Designing a minibinder against a BFN domain-containing protein

The target is a BFN domain-containing protein from Bacillota, possibly just one domain of it: MIEMYVKNVVFFEEGGGFAVLLCDKNNKMVLPIFIGPLEAQSIALALEKQKLPRPLTHDLIVEIMQKFSISIQKAIITDIKDGTYYAELYLRDYNNVISVIDSRPSDAIALALRVNCPIYMAPKLIEFTYKYEELIPQ

The starting binder has 63 residues: EFIGFFKTAEEALEFAKELFGKEFSSLEELEKFLQEEAKKAEDAAYFAHDSWNGIFFWEVPLY

Computed backbone of the complex, before any changes:
């Protein structure tokens, strides 16, 4: 597994869409994942570390997990099928039992940013990445 | 809700002036203002996000 970090959320004005950009720790490759506007909002809030007086959906999920002593160990972007990316969340409960949950990458990323757990990309997805220097403005 | 996208800091600050009725001299000042206003917001909070291609403004309903 390749450890990744969230570089940014960007808007493509011509297409009217949002993407989250995942980069490897050495800034060699970028995995862009297209996401909806609500998912972009949630990820952007987490990147800005913006605190709100009421929990939004992903904040509420984190509060529920904390109340039941569930922690997120890692998020993995696992696959792509027909242009759609898949992710998994690895959860640990109060008995130290690990459970794996299917997740949209956008939700997995939004939660990982809030709890500061590592994000990984499966090596099979390297062929869908772009060179960092070609995609990220210097 | 996404409420604006501006390619320059100057355009973003001008939009913020119209929206909040206050002048901001920098994106840093605007972001600080928005963070403080969000703490006491009741109906909606506003925040700005700086991406590689511009500045986004979001209105976040709190109800």
């Amino acid at each position: 597994m390749i450890e990744m970090y969230v570089k940014n959320v960007v808007f493509f004005e011509e297409g009217g869409g949002f993407a989250v950009l995942l980069c490897d720790k050495n800034n060699k490759m970028v995995l862009p994942i297209f996401i909806g506007p609500l998912e972009a909002q949630s990820i952007a809030l987490a990147l800005e570390k913006q605190k709100l007086p009421r929990p939004l959906t992903h904040d509420l999920i984190v509060e529920i997990m904390q109340k039941f002593s569930i922690s997120i160990q890692k998020a993995i972007i696992t696959d792509i099928k027909d242009g759609t990316y898949y992710a998994e969340l690895y959860l640990r409960d109060y008995n130290n039992v690990i459970s794996v949950i299917d997740s949209r990458p956008s939700d997995a990323i939004a939660l990982a940013l809030r709890v500061n757990c590592p994000i990984y990309m499966a090596p099979k997805l390297i062929e869908f990445t772009y060179k960092y220097e070609e995609l990220i403005p210097q | 809700e996404f409420i604006g996208f501006f390619k320059t800091a100057e355009e973003a600050l001008e939009f913020a002036k119209e929206l909040f009725g206050k002048e901001f001299s920098s994106l840093e000042e605007l972001e600080k203002f928005l963070q403080e206003e969000a703490k006491k917001a009741e109906d909606a909070a506003y925040f700005a996000h700086d991406s590689w291609n511009g500045i986004f403004f979001w209105e976040v309903p709190l109800y």

The site spans target strands carrying Asn8, Val10, Phe11 and Phe18, a helical stretch from Pro37 to Glu48, and the following loop, from Gln50 to Leu56. The binder meets it with three strands, nearby loops and its second helix. All structures and effects here come from computational prediction, and none is confirmed by experiment.

We begin with Q35Y + A45V + F47E. Binder Phe47, on the second strand, lies against target Gln41, Ala44, Leu45 and Gln50. Binder Gln35 grazes target Glu48 and Gln50, and binder Ala45 grazes target Leu52. The combination greatly weakens predicted binding, and no reliable complex emerges. Putting a charge where an aromatic ring covered the target helix is a plausible cause, although the substitutions cannot be separated. The start remains the running best.

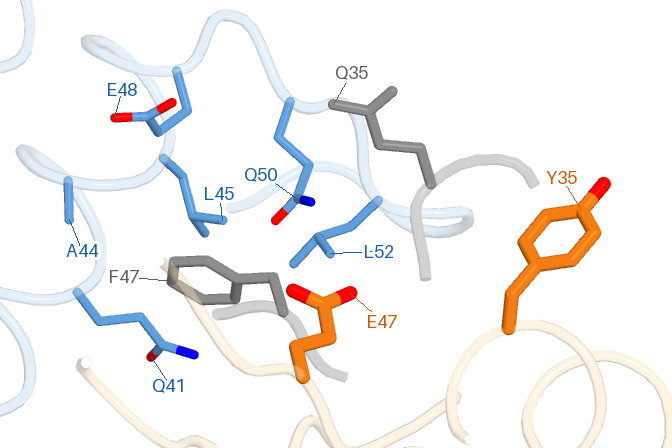
Binder substitutions F47E and Q35Y appear with old side chains gray, new ones orange, and target residues, including Gln41, Ala44, Leu45 and Gln50, blue. In every panel, a dashed line is a polar contact in that particular model; the text goes by what most predictions agree on, which may be fewer bonds.

Next is F2L + K39E. On the binder's first strand, Phe2 rests against target Phe11 and Phe18, while Lys39, on its second helix, just reaches target Pro53. Relative to the running best, predicted binding improves, and both substitutions carry forward. Leu2 only brushes target Phe18, but Glu39 settles against target Lys51. Binder Gln35 also gains contact with target Gln50, and binder Glu59 a backbone hydrogen bond to target Gln41. An acid probably suits the neighbouring lysine better than another positive charge, though neither substitution is tested alone.

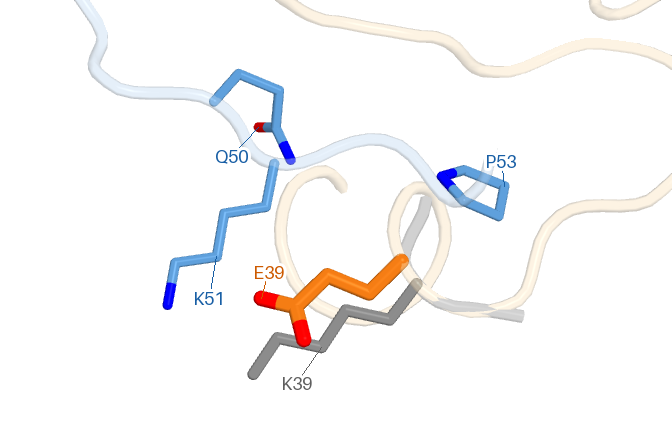
K39E is shown with target Gln50, Lys51 and Pro53.

E1L changes the binder's first residue, a glutamate that skims target Gln41. My read is probably no real difference in predicted affinity, so the running best stands. Leucine makes the same marginal contact, suggesting that this side chain contributes little.

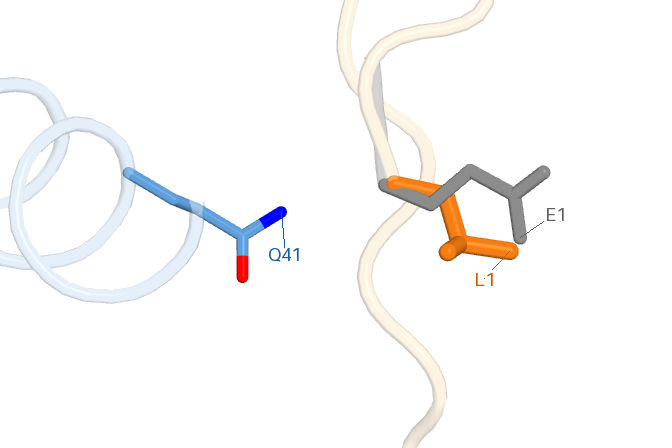
E1L is shown beside target Gln41.

E39L + S51L replaces binder Glu39, which leans on target Lys51, and Ser51, a second-strand residue against target Val10. The pair sharply weakens modelled binding and is dropped. The binder can no longer be placed with confidence. Leucine may be too bulky for the serine's space, or losing the acid may matter, or both.

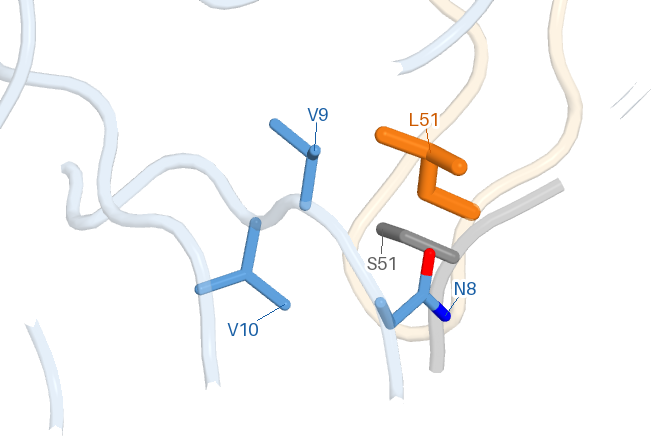
S51L appears with target Asn8, Val9 and Val10.

E1R reverses the charge of binder Glu1, at the fringe of target Gln41. Predicted binding persists essentially unchanged, and Glu1 stays. Arginine hardly engages that glutamine either, so acidic, hydrophobic and basic side chains fare about equally here.

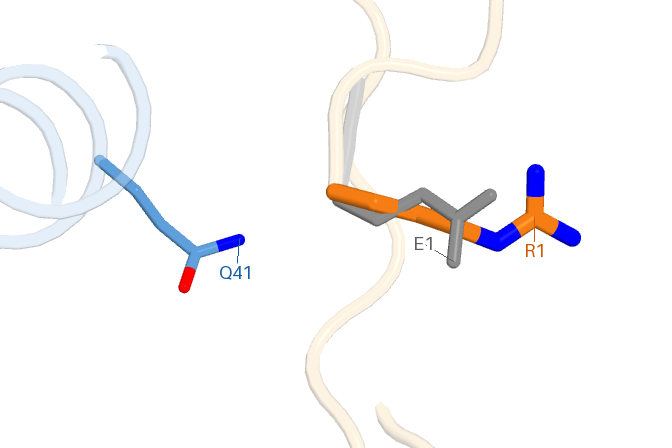
E1R is drawn next to target Gln41.

Now take H49W + S51L + L62Y. Binder His49, on the second strand, hydrogen bonds to target Asn8 and Glu48 and nestles against Ala44 and Leu47. Binder Ser51 meets target Val10, and binder Leu62, in the terminal loop, covers target Pro53 and makes a backbone hydrogen bond to Arg54. I read the prediction as a large loss in affinity, and nothing is kept. There is no dependable pose to inspect. All three side chains grow, so crowding is plausible; S51L has now appeared in two heavy losses, but never alone.

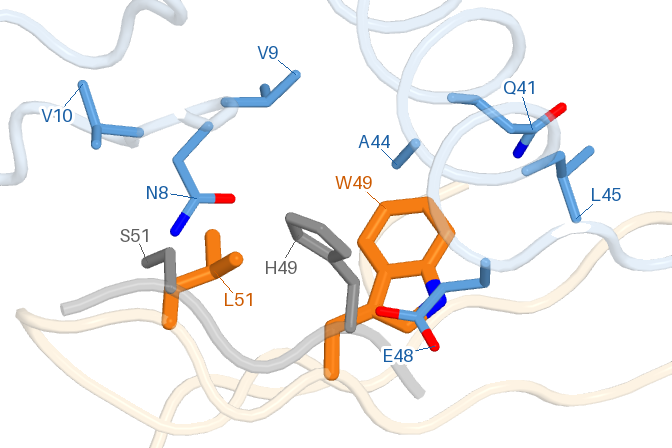
H49W and S51L are shown with target residues including Asn8, Val10, Ala44 and Glu48.

H49Q changes only the histidine bridging target Asn8 and Glu48. It weakens predicted binding, so His49 stays. Glutamine keeps the hydrogen bond to Asn8 but loses the one to Glu48, along with contact to target Leu47. Elsewhere, some contacts form and others lapse. The histidine ring seems better shaped to link the target's strand and helix.

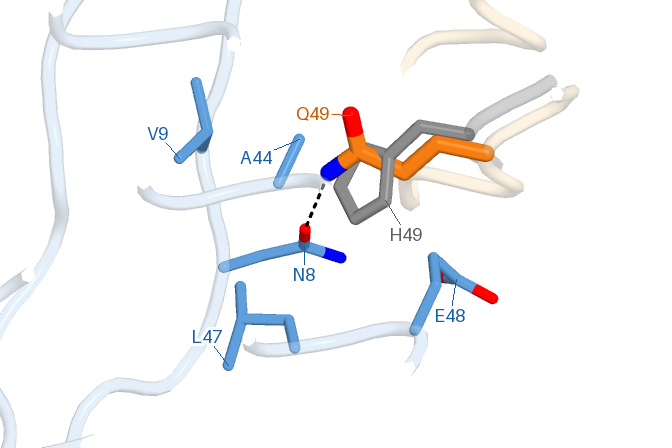
H49Q sits among target Asn8, Val9, Ala44, Leu47 and Glu48.

E39I + W58Q replaces binder Glu39, beside target Lys51, and Trp58, which reaches from the third strand to target Phe18, Ala40 and Gln41. Against the running best, computed binding deteriorates severely, and the pair is set aside. No trustworthy arrangement is predicted. Losing the broad indole surface could explain this, although the acid at 39 goes too.

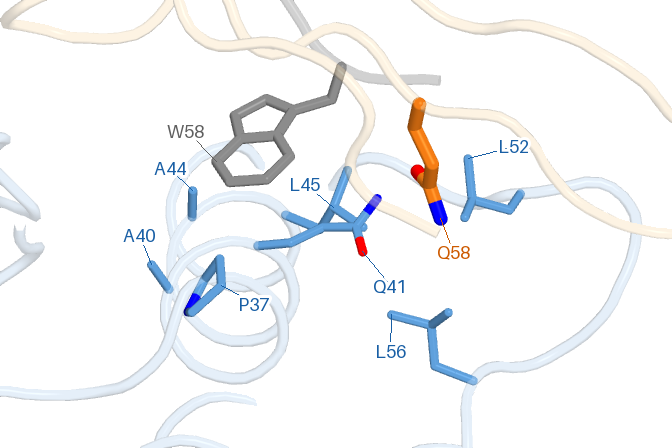
W58Q is drawn with target residues including Pro37, Ala40 and Gln41.

In E1K + E59D, both binder positions face target Gln41: Glu1 glancingly, and Glu59, on the third strand, through a backbone hydrogen bond. My read is a loss in predicted affinity, leaving the running best in place. Lys1 remains peripheral, and Asp59 loses the hydrogen bond. Aspartate generally favors strands less than glutamate and may shift the backbone, but a contribution from Lys1 cannot be excluded.

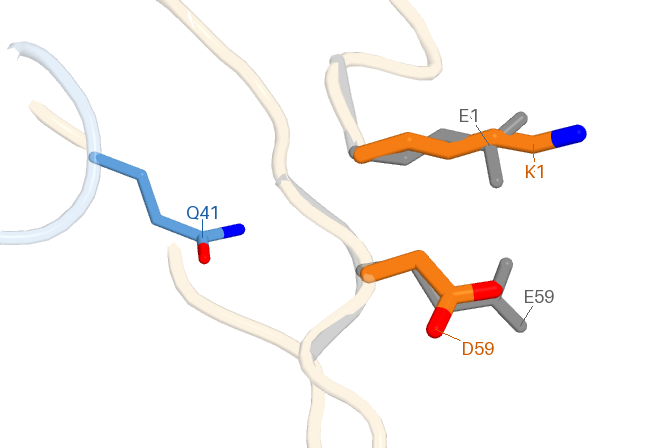
E1K and E59D appear with target Gln41.

A38L enlarges an alanine on the binder's second helix that lightly meets the target loop from Gln50 to Pro53. It weakens modelled binding and is not kept. Leu38 does press against target Leu52, but binder Gln35 and Glu39 lose their packing with target Gln50 and Lys51. The extra bulk probably props helix and loop apart.

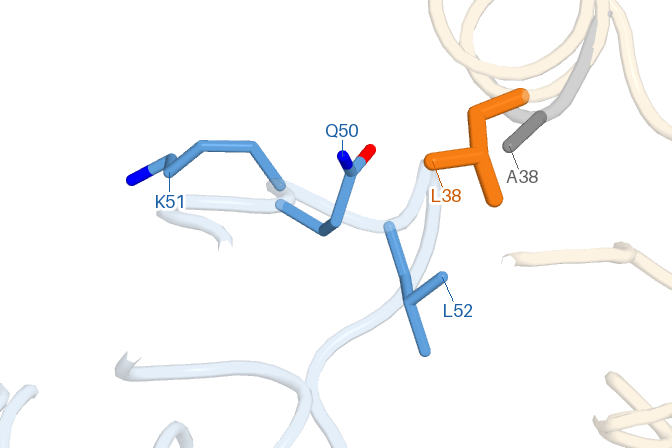
A38L is shown with target Gln50, Lys51 and Leu52.

E1T + K7R changes binder Glu1, near target Gln41, and binder Lys7, a loop residue salt-bridged to target Glu13. Predicted binding deteriorates relative to the running best, which stands. Arg7 keeps the bridge, Thr1 remains marginal, and binder Phe47 gains contact with target Gln50. The contacts do not explain this loss.

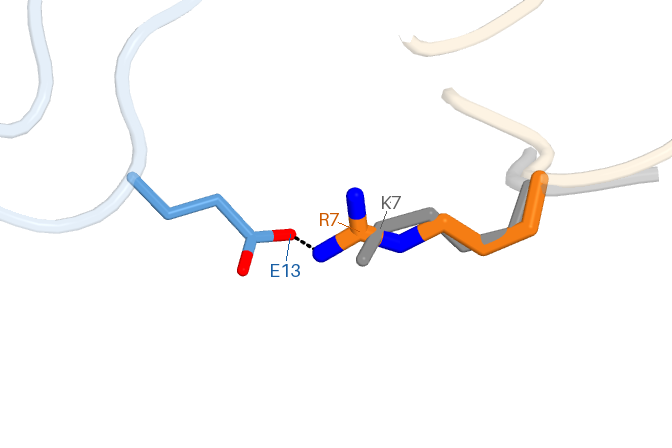
K7R on the binder is shown with target Glu13.

E31K reverses a charge on the binder's second helix, where Glu31 sits near target Glu48. I read this as a gain in predicted affinity, and the design becomes the running best. Lys31 forms a salt bridge with Glu48, although binder Ser51 loses its packing against target Val10. Turning repulsion into attraction is the likely reason, and here a single substitution earns the credit.

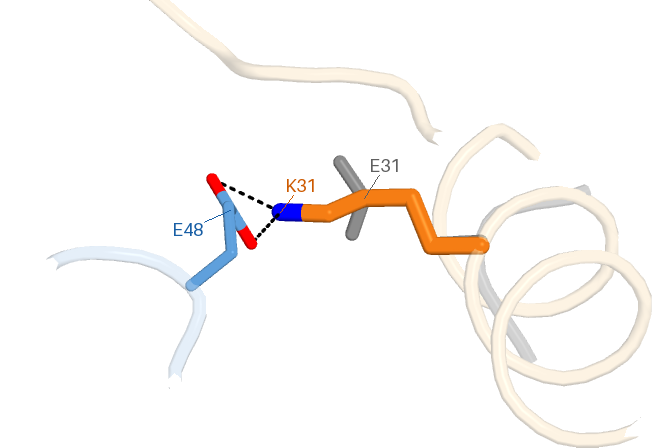
E31K is drawn beside target Glu48.

E1V + L62D alters both ends of the binder: Glu1, near target Gln41, and Leu62, which holds target Pro53 and Arg54. The pair greatly weakens predicted binding and is dropped. Val1 stays marginal, while Asp62 finds no stable partner. Binder Gln35 rearranges its hydrogen bonds, and binder Glu39 parts from target Lys51. Since position 1 has tolerated other single changes, the likelier cause is losing a hydrophobic anchor on the proline.

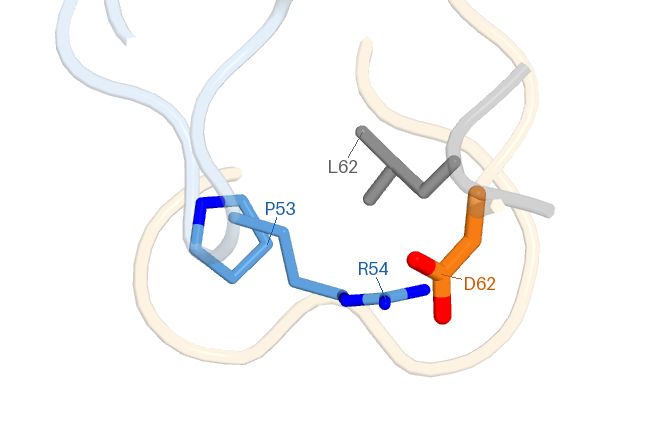
L62D appears with target Pro53 and Arg54.

W52E replaces a binder loop tryptophan lying across target Val10, Leu21, Ile136 and Pro137. Computed binding improves, giving a new running best. Glu52 retains contact with target Val10 and Ile136, reaches target Lys7 and Asn8, and hydrogen bonds to Asn8. Binder Leu2 now sits against target Phe11 and Phe18, and binder Val60 against target Gln41. This position apparently gains more from polar partners than from broad hydrophobic coverage.

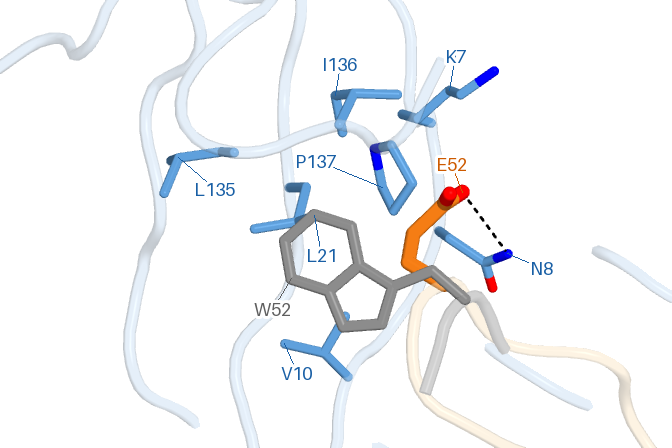
W52E is shown with target residues including Lys7, Asn8, Val10, Leu21 and Ile136.

Consider F5Y + E52D + F56M. Binder Phe5, on the first strand, touches target Phe11 and Glu13; Glu52 has the contacts just described; and binder Phe56, on the third strand, covers target Val9, Val10, Phe11 and Phe18. My read is a gain in predicted affinity, and all three carry forward. Tyr5 and Met56 keep their predecessors' partners. Asp52 leaves target Val10 and Ile136, keeps the hydrogen bond to Asn8 and forms a salt bridge with target Lys7. Binder Ala38 and Phe47 gain packing with target Gln50 and Glu48, respectively. The bridge is an appealing explanation, but the credit belongs to the set.

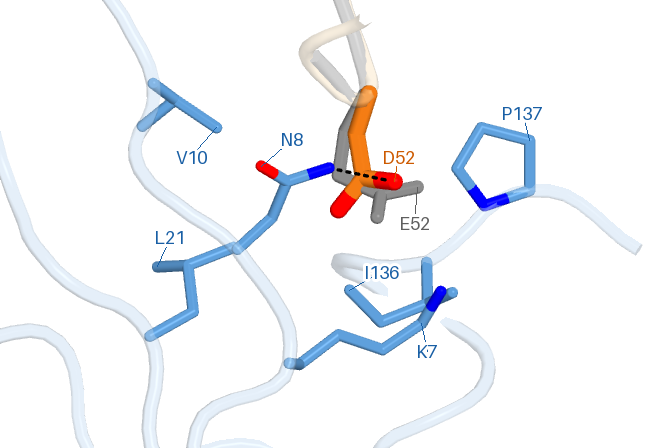
E52D is drawn with target residues including Lys7, Asn8 and Val10.

W58Q, by itself, replaces the binder ring resting on target Phe18, Ala40 and Gln41. It greatly weakens predicted binding, so Trp58 stays. Gln58 hydrogen bonds to Gln41 but loses the other two partners. Binder Asp52 also loses its hydrogen bond to target Asn8, and binder Met56 its contact with target Val10. The tryptophan probably braces the surrounding interface, a job one new hydrogen bond cannot take over.

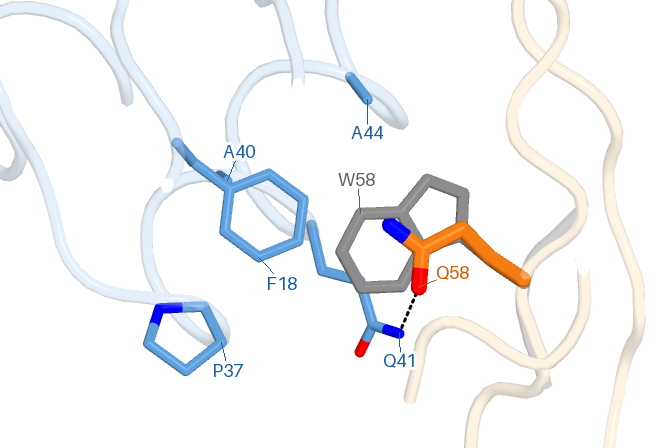
W58Q sits among target Phe18, Pro37, Ala40, Gln41 and Ala44.

The best design in this ranked series carries F2L + F5Y + E31K + K39E + W52D + F56M. Its interface is confidently modelled, and it is predicted to bind far better than the start: ELIGYFKTAEEALEFAKELFGKEFSSLEELKKFLQEEAEKAEDAAYFAHDSDNGIMFWEVPLY

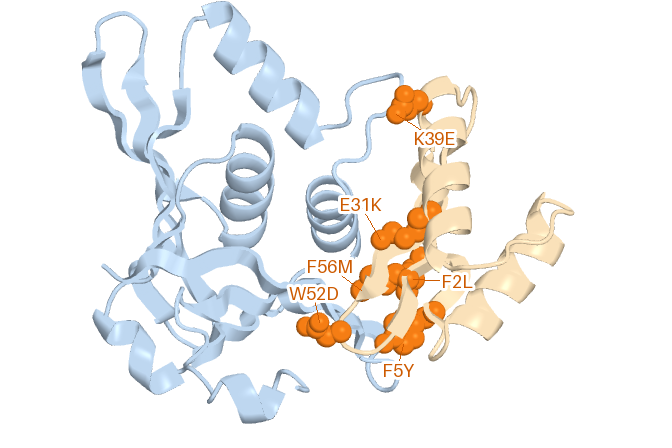
The whole final complex shows the target in pale blue and the binder in pale orange, with side chains that differ from the start as orange spheres.

The predictions favor a binder with a largely hydrophobic centre and matched charges around it. Single substitutions support tryptophan at binder position 58 against target Phe18 and Ala40, histidine at 49 between target Asn8 and Glu48, lysine at 31 opposite Glu48, small alanine at 38, and an acid at 52 near target Lys7 and Asn8.

Combined substitutions suggest, less firmly, keeping binder Phe47 on the target helix, Leu62 on target Pro53, Glu39 beside target Lys51, Glu59 by target Gln41, binder Lys7 opposite target Glu13, and a small Ser51. Binder Leu2, Tyr5 and Met56 cover the patch around target Phe11, while position 1 appears permissive. The predictions argue against facing like charges, adding bulk where the fit is already close, and trading the hydrophobic anchors at 47, 58 and 62 for polar side chains.